Researcher: The target is a polymerase beta nucleotidyltransferase domain-containing protein from the Bacteroidota/Chlorobiota group, and the binder is a nanobody of 116 residues.

Target sequence: MTEIIKNSIRKITSLCEKLKVEKLWIFGSATNSSFSADSDVDFLVSFENLKPEDYAENYFLLAENLEEILGRDVDLVTVNSLSNPYFIQSVEESKTLIYDRHNQEILI

Starting nanobody: QLQLVESGGGLVQAGGSLRLSCTASGSTGDAGWFRQGPGKEREFVAYIDSSTGSAYYADSVKGRFTISRDNAKNTLYLQMNSLKSEDTAVYYCAAVEAGELPRPVWGKGTRVTVSS

This is the structural model for those sequences.
């Protein structure tokens, strides 16, 4: 799994900068041995403090461009949409930071 | 799998109106319209926030386009008035599939051509 992200990390980083992403993580099966060639990639995202119209635009464009870059379907969950404590715990247990606007070092 | 089907596109004279529809195969969260003109990147047109019901628009269409939703029919609408040649594009419906793992989904698009 990390190889597909590593091979695309420069494109993902450029995309995150363009779309004003604050932080981007992968989580779920993309972080472990159950990941396969047909698996969807689960992303968790936080955006900078954006106007609602910019937020809407950037959310959909981020998802579309990530699918193009990775050649597979993605799920894109925003930090602000998390409310189920059991789901939050599951995400926290597996999430791996791959982009941070305030620290441009690649973390994978 | 959530599916989105757009309809209502066609040829219209400048200054005219069209109403686009997008029927979803199931319940959706947030939903909106994007468009892609010839030789251009896909751009935002309009969006409804499902939690508040608030609508948001690109500056280029404010006052001319209106987004609305009929949840009973799983249908999203875009009323386009005072059409300009610049509005010529393929219009795409986009929506978030409901659930714990929200997935953005796109329709296949409907063509709108505005002639002078």
């Amino acid at each position: 799994m990390t190889e597909i992200i590593k091979n695309s990390i420069r494109k993902i980083t450029s995309l995150c900068e363009k779309l004003k992403v604050e932080k981007l993580w992968i989580f779920g099966s993309a972080t472990n041995s159950s990941f396969s060639a047909d698996s969807d990639v689960d992303f968790l995202v936080s955006f900078e403090n954006l106007k609602p119209e910019d937020y809407a635009e950037n959310y959909f464009l981020l998802a579309e461009n990530l699918e193009e870059i990775l050649g597979r379907d993605v799920d894109l969950v925003t930090v602000n949409s998390l409310s189920n404590p059991y789901f939050i715990q599951s995400v926290e247990e597996s999430k791996t930071l791959i982009y941070d606007r305030h620290n441009q070092e690649i973390l994978i | 799998q959530l599916q989105l089907v757009e309809s209502g596109g066609g040829l219209v004279q400048a200054g005219g109106s069209l109403r686009l529809s997008c029927t979803a195969s199931g319940s959706t969260g947030d939903a909106g319209w994007f468009r892609q003109g010839p030789g251009k990147e896909r751009e935002f047109v309009a969006y409804i926030d499902s939690s508040t019901g608030s609508a948001y628009y690109a500056d280029s269409v404010k006052g001319r386009f209106t987004i609305s939703r009929d949840n009973a029919k799983n249908t999203l609408y875009l009323q386009m008035n005072s059409l300009k040649s610049e509005d010529t594009a393929v219009y795409y419906c986009a929506a978030v599939e409901a659930g714990e793992l929200p997935r953005p989904v796109w329709g296949k698009g409907t063509r709108v051509t505005v002639s002078s």

Where do they meet?

Modeller: The site includes a helical surface bearing the target's Tyr59, Phe60 and Ala63, a strand from Val74 to Thr78, and nearby acidic residues. The nanobody covers it with framework residues and its third binding loop. Numbering is sequential along each chain and follows no antibody scheme. Every structure and binding outcome here comes from computation, with no experimental measurement behind it.

Researcher: The first round is Glu100→Asn. The binder's glutamate rests against the target's Asn84 and Phe87. Would the variant be a stronger or a weaker candidate for binding?

Modeller: Neither; it is predicted to be equivalent, so the starting design stays. Asn100 makes no lasting contact with the target, which suggests that the glutamate's contacts contribute little.

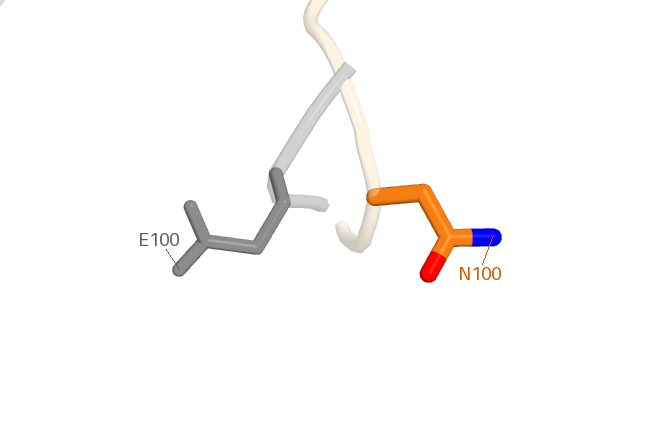
Glu100→Asn, with the old binder laid onto the new pose, shows the old side chain in gray and the new in orange, while target residues, blue in other close-ups, are too distant to draw. These views use one predicted model apiece and draw its polar contacts as dashes; the text counts only contacts that most of the models share.

Researcher: The binder's Val96 touches the target's Tyr59 and Phe60. Does Val96→Phe retain, exceed or fall short of the starting design's binding?

Modeller: It retains it in the prediction, and valine stays. The ring keeps both contacts and reaches the target's Ala63. Among other shifts, the binder's Lys62 gains a salt bridge to the target's Glu53, while its Pro104 loses the target's Tyr59 and Phe60. Gains and losses may cancel.

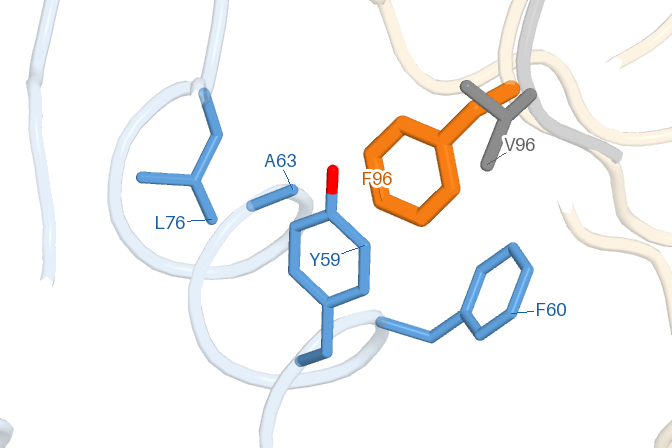
Val96→Phe is shown with the target's Tyr59, Phe60, Ala63 and Leu76.

Researcher: The binder's Pro104 nestles among the target's Tyr59, Phe60, Ala63 and Leu76. Does Pro104→Lys reduce binding?

Modeller: Yes, predicted binding drops, and the mutation is discarded. No reliable pose emerges, so its contacts are unknown. A long, charged side chain probably fits poorly in this hydrophobic patch.

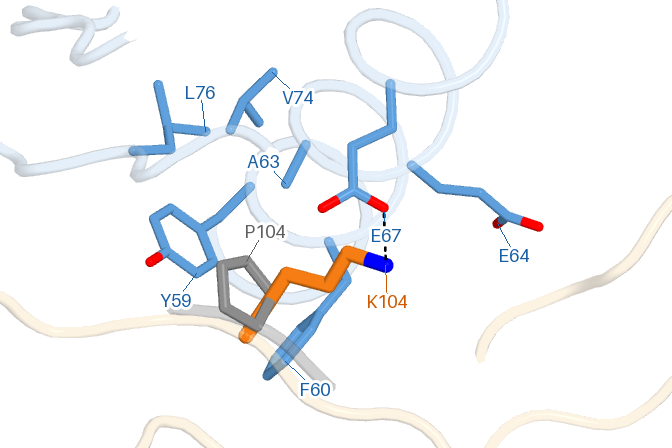
Pro104→Lys is shown with target residues including Tyr59, Phe60, Ala63 and Leu76.

Researcher: Leu101→Arg replaces a side chain lying against the target's Phe27, Asp75 and Phe87. Is that a stronger or a weaker candidate?

Modeller: Neither, by the model, so leucine remains. Arg101 forms salt bridges with the target's Asp42 and Asp75 but leaves both aromatic rings, and the binder's Tyr47 loses the target's Phe60. Charge pairing seems to roughly repay the lost packing.

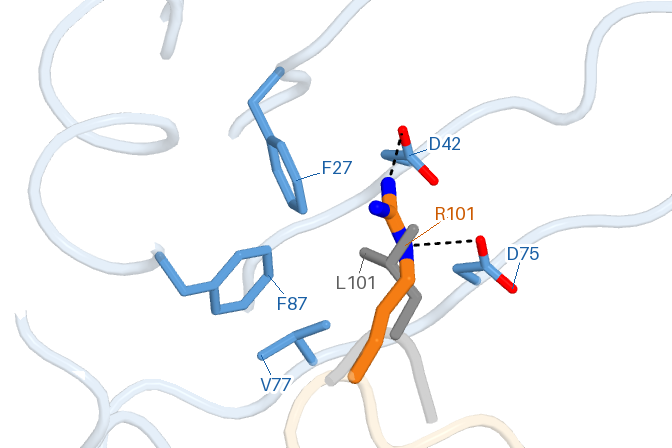
Leu101→Arg is shown with the target's Phe27, Asp42, Asp75, Val77 and Phe87.

Researcher: The binder's Gly29 has no stable contact with the target. Does Gly29→Ser retain, exceed or fall short of the current binding?

Modeller: It is expected to retain it, and glycine stays. Serine also makes no consistent contact, which probably explains the indifference.

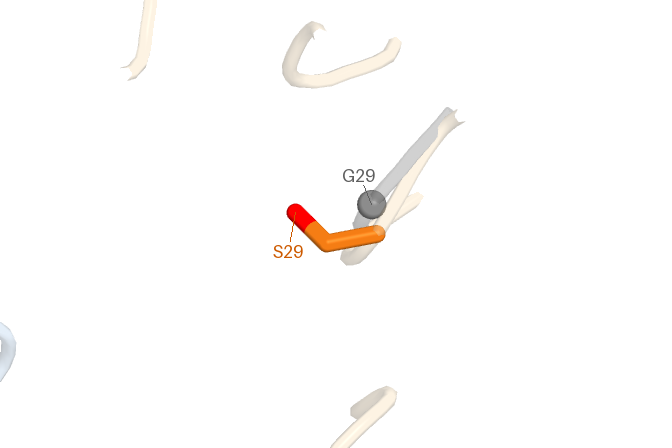
Gly29→Ser is shown with no target residue near enough to draw.

Researcher: The binder's Pro102 touches the target's Val77 and shares a backbone-to-backbone hydrogen bond with its Leu76. Does Pro102→Gln reduce binding?

Modeller: No, it increases predicted binding, and this becomes the best design so far. Gln102 keeps both interactions and adds a hydrogen bond to the target's Ser81. The likely benefit is an amide that reaches a polar partner while the backbone stays paired with the target's strand.

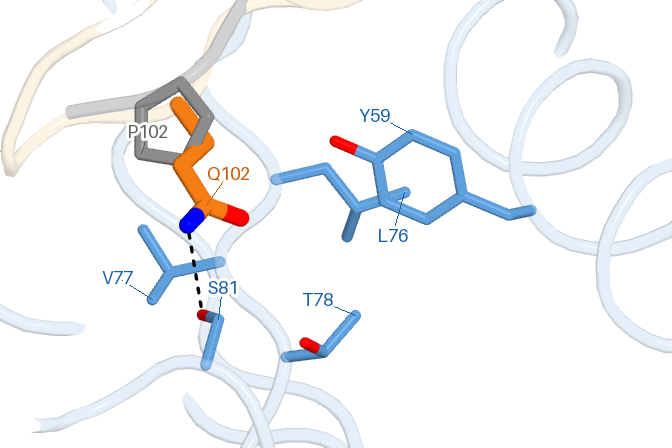
Pro102→Gln is shown with the target's Tyr59, Leu76, Val77, Thr78 and Ser81.

Researcher: With Gln102 carried forward, Pro104→Ser replaces the ring touching the target's Tyr59, Phe60, Ala63 and Leu76. Would that be stronger or weaker?

Modeller: Neither; modelled binding is about equal, and proline is kept. Of those four, Ser104 touches only Phe60. The binder's Arg103, however, now leans on the target's Asp73 and hydrogen-bonds to the backbone of the target's Val74, perhaps making up the difference.

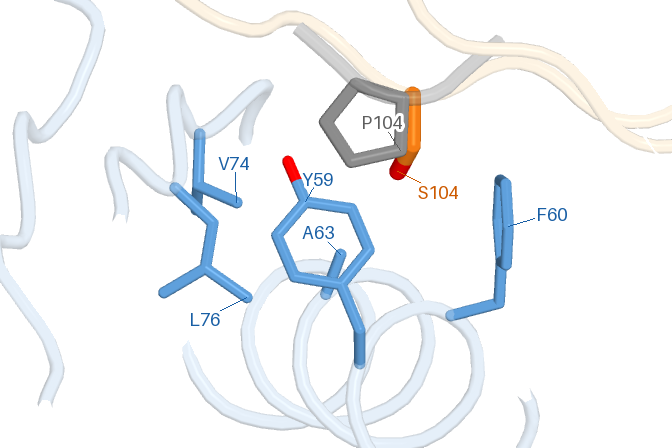
Pro104→Ser is shown with the target's Tyr59, Phe60, Ala63, Val74 and Leu76.

Researcher: The binder's Glu100 now hydrogen-bonds to the target's Asn84, besides touching it and Phe87. Does Glu100→Ile match, exceed or fall short of the best design so far?

Modeller: It matches it in computed binding and is not adopted. Isoleucine touches both residues without the hydrogen bond, so that bond appears dispensable.

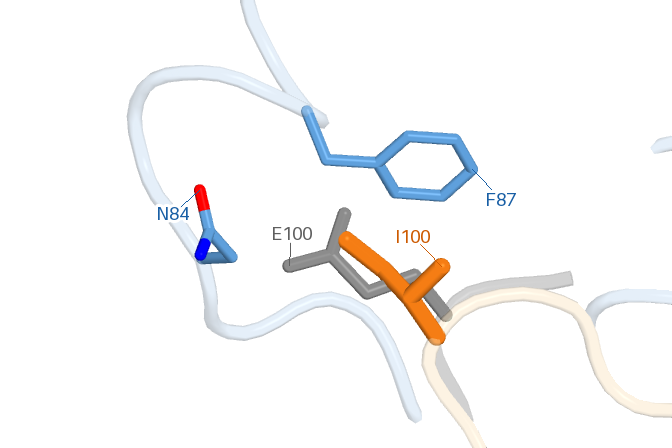
Glu100→Ile is shown with the target's Asn84 and Phe87.

Researcher: Leu101→Ile moves the branch in the side chain that meets the target's Phe27, Asp75 and Phe87. Does it reduce binding?

Modeller: No, predicted binding holds, and leucine stays. Ile101 keeps the target's Asp75 and Phe87 but loses Phe27. As with arginine, giving up that ring seems to cost little.

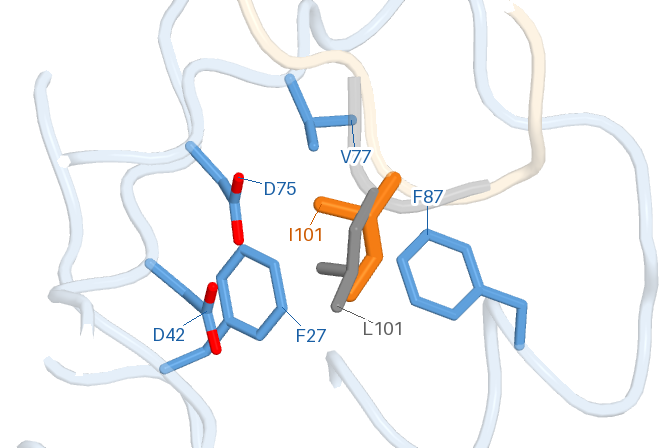
Leu101→Ile is shown with the target's Phe27, Asp42, Asp75, Val77 and Phe87.

Researcher: The binder's Arg103 forms salt bridges with the target's Asp40, Asp73 and Asp75. Would Arg103→Glu make a stronger or a weaker candidate?

Modeller: A far weaker one, the prediction says, so arginine is kept. The variant cannot be placed on the target with confidence. The likely cause is repulsion, since a negative charge would face three aspartates that previously had a positive partner.

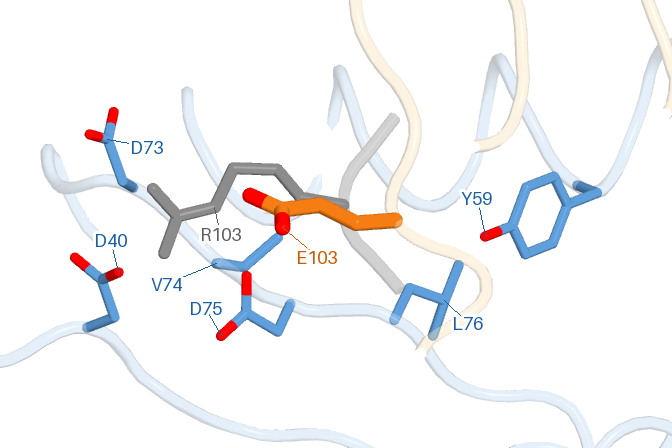
Arg103→Glu is shown with target residues including Asp40, Asp73 and Asp75.

Researcher: Arg103→His changes the same partner of those three aspartates. Does it retain, exceed or fall short of the current binding?

Modeller: It retains it in the model, though arginine stays. His103 sits against the target's Asp73 and hydrogen-bonds to its Asp75 and the backbone of its Val74. Histidine is usually mostly neutral, so hydrogen bonds can apparently stand in for salt bridges at this acidic cluster.

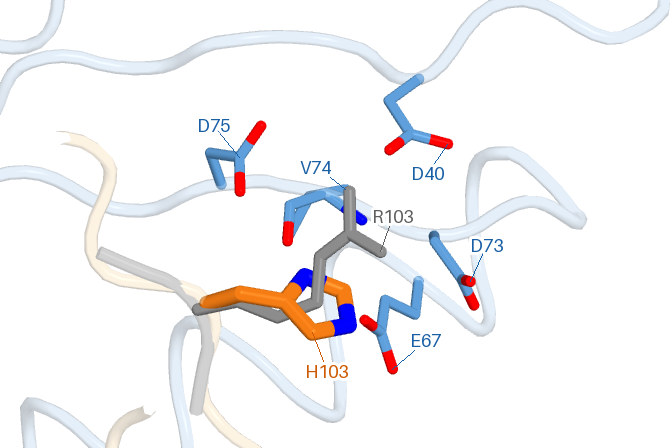
Arg103→His is shown with the target's Asp40, Glu67, Asp73, Val74 and Asp75.

Researcher: Pro104→Ala puts a methyl group where proline meets the target's Tyr59, Phe60, Ala63 and Leu76. Does it reduce binding?

Modeller: No, computed binding increases, and Ala104 joins Gln102 in the best design so far. Alanine touches only the target's Phe60, while the binder's Arg103 gains a hydrogen bond to the target's Val74 backbone. Removing proline may let the loop settle against the strand. Serine allows that bond too without improving the design, so alanine's edge may lie in offering a nonpolar group to a nonpolar patch.

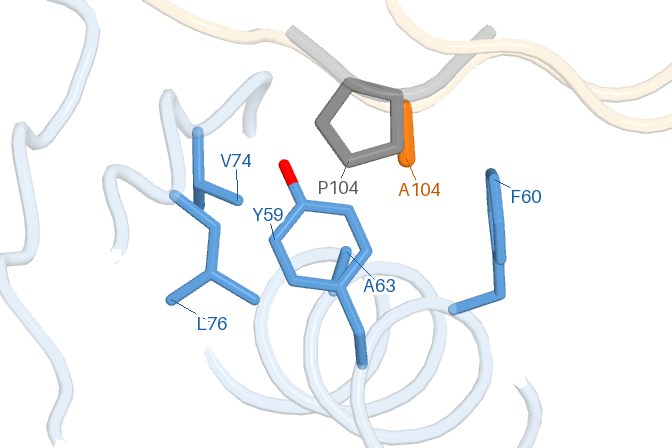
Pro104→Ala is shown with the target's Tyr59, Phe60, Ala63, Val74 and Leu76.

Researcher: Gly29→Ser returns on this new background, where the glycine still lacks a regular target contact. Stronger or weaker?

Modeller: Neither; the prediction is level, and glycine remains. Serine finds no partner. The salt bridge from the binder's Glu41 to the target's Lys18 disappears, as does the bond from the binder's Arg103 to the target's Val74, suggesting that neither is decisive alone.

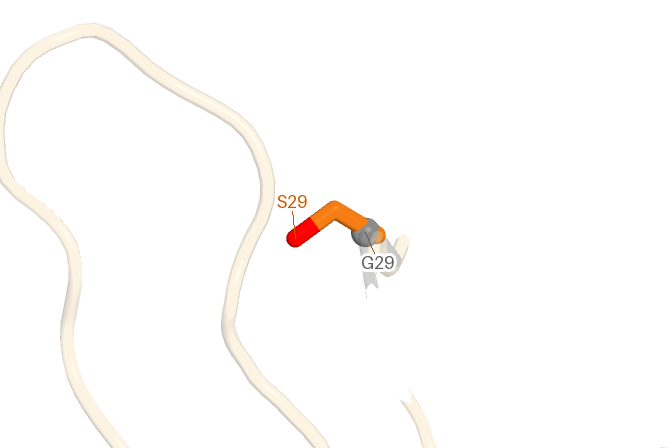
Gly29→Ser is shown without target residues, as none lies close enough.

Researcher: The binder's Ala104 touches just the target's Phe60. Does Ala104→Met match, exceed or fall short of the best design so far?

Modeller: It falls far short in predicted binding, so alanine stays. There is no trustworthy pose to read contacts from. Methionine is hydrophobic but long, like lysine, whereas proline, serine and alanine are compact. That pattern points to limited room at this position.

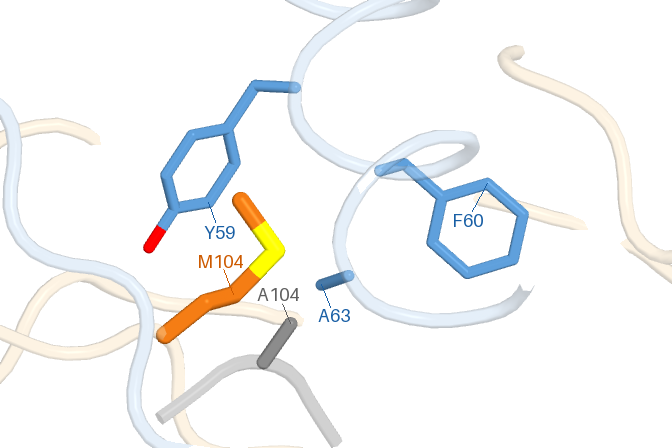
Ala104→Met is shown with the target's Tyr59, Phe60 and Ala63.

Researcher: The binder's Gln102 currently pairs with the target's Leu76 backbone, touches its Val77, and hydrogen-bonds to its Ser81 and Thr78 backbone. Does Gln102→Arg reduce binding?

Modeller: Yes, it is predicted to, and glutamine is kept. Arg102 preserves the backbone pairing, gains a backbone hydrogen bond to the target's Tyr59 and rests against its Ser81. It loses the Val77 contact and the bonds to Thr78 and Ser81, while the binder's Phe44 loses its backbone bond to the target's Glu57. Glutamine's amide probably suits these polar partners better than the longer, charged arginine does.

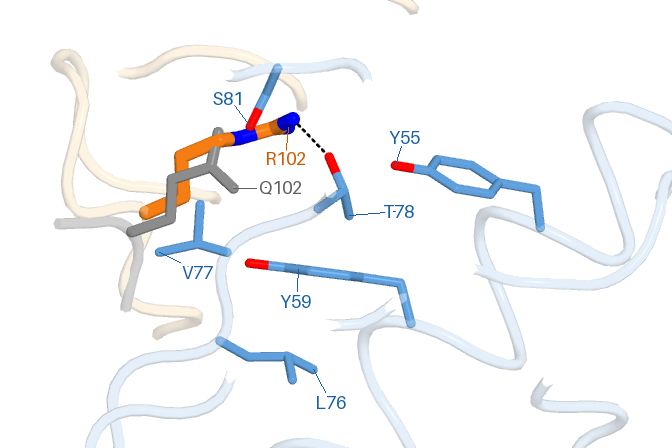
Gln102→Arg is shown with the target's Tyr55, Tyr59, Leu76, Val77, Thr78 and Ser81.

Researcher: Glu100→Gln removes the charge from the side chain beside the target's Asn84 and Phe87. Is that a stronger or a weaker candidate?

Modeller: Neither; expected binding is much the same, and glutamate stays. Gln100 keeps only the target's Phe87. With asparagine and isoleucine also tolerated, this position seems to need neither a charge nor a particular shape.

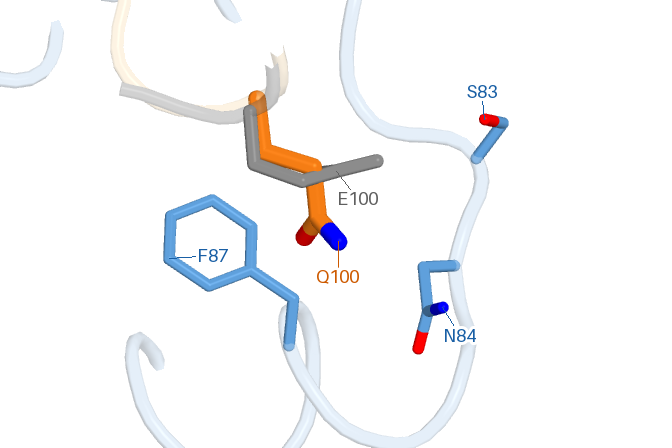
Glu100→Gln is shown with the target's Ser83, Asn84 and Phe87.

Researcher: The binder's Glu97 has no persistent target contact. Does Glu97→Lys retain, exceed or fall short of the current binding?

Modeller: It exceeds it in the prediction, so Lys97 enters the best design so far. Lysine has no persistent contact either, so contacts do not explain the gain. One possibility is that swapping a negative charge for a positive one improves long-range attraction to this acidic site.

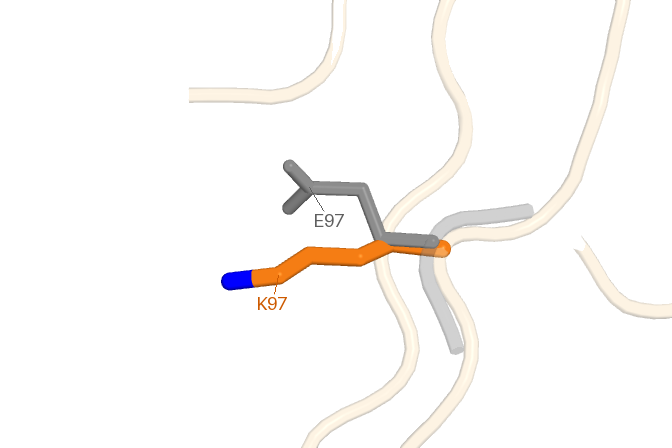
Glu97→Lys is shown with no target residue within drawing distance.

Researcher: The binder's Tyr56 lies against the target's Pro52 and Glu53, on the helical surface. Does Tyr56→Arg reduce binding?

Modeller: Yes, modelled binding declines, and tyrosine stays. Arg56 touches the target's Glu53 without forming a salt bridge and loses Pro52. The binder's Phe44 also loses the target's Glu53 and Ala56. Added positive charge apparently cannot replace the packing here.

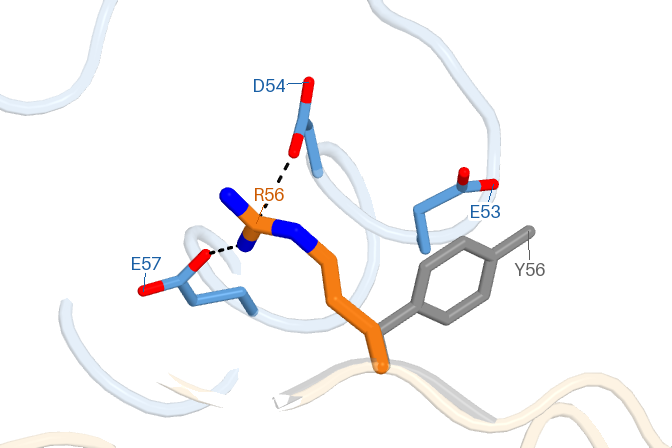
Tyr56→Arg is shown with the target's Glu53, Asp54 and Glu57, the old binder laid onto the new pose.

Researcher: Tyr56→Val puts a small, branched side chain where that ring meets the target's Pro52 and Glu53. Would it be stronger or weaker?

Modeller: Weaker, by the prediction, so tyrosine is kept. Val56 touches both residues, so the contacts alone do not account for the drop. Taken with arginine, it suggests that a broad, flat ring covers this spot better.

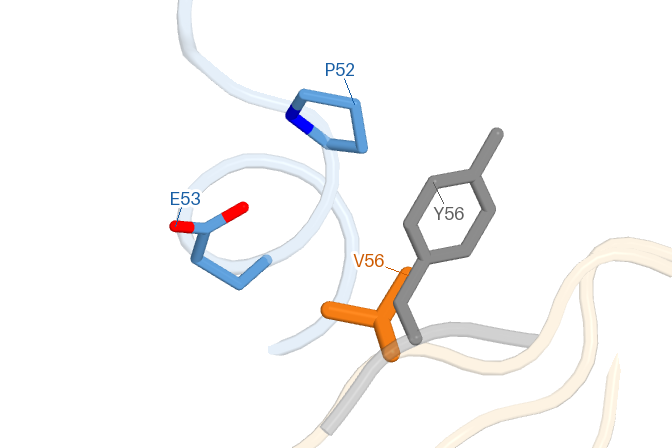
Tyr56→Val is shown with the target's Pro52 and Glu53.

Researcher: Which design comes out best overall?

Modeller: The one carrying Pro102→Gln, Pro104→Ala and Glu97→Lys. It is predicted to bind far better than the starting nanobody, although confidence in its modelled interface is only moderate.

Final sequence: QLQLVESGGGLVQAGGSLRLSCTASGSTGDAGWFRQGPGKEREFVAYIDSSTGSAYYADSVKGRFTISRDNAKNTLYLQMNSLKSEDTAVYYCAAVKAGELQRAVWGKGTRVTVSS

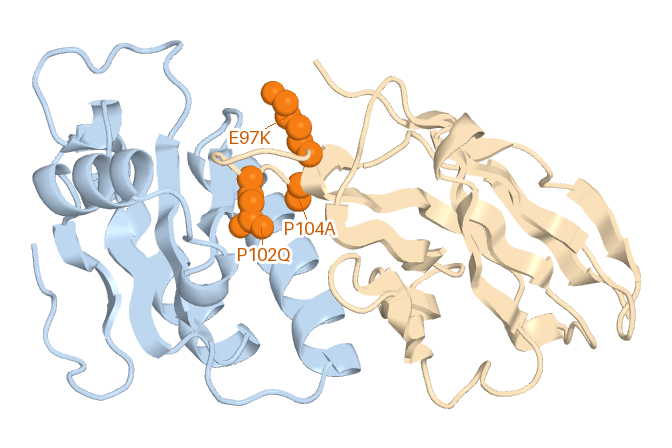
The whole final complex is shown with the target in pale blue, the binder in pale orange and the side chains that differ from the start as orange spheres.

Researcher: What does this target want from a binder?

Modeller: The predictions favor a loop that lies along the target's strand and pairs with its Leu76 backbone. At binder position 102 they favor glutamine, which adds hydrogen bonds to the target's Thr78 and Ser81. At 103 they favor a positive charge or hydrogen-bond donor facing the aspartates, with arginine and histidine about equal. At 104 they favor a small side chain against the target's Phe60, with alanine the best of those tried.

Elsewhere on the binder, they prefer tyrosine at 56, and lysine over glutamate at 97. The binder's Phe34, Tyr47, Ala94, Val96 and Trp106 surround the target's Phe60, its Phe44 lies on the helical surface, and its Arg42 pairs with the target's Glu64. Of that group only Val96 is varied, so the others' importance is inferred from structure alone. Binder positions 29, 96, 100 and 101 accept the mutations tried without gain.

The predictions argue against a negative charge at 103, long side chains at 104, arginine in place of glutamine at 102, and trading the ring at 56 for arginine or valine.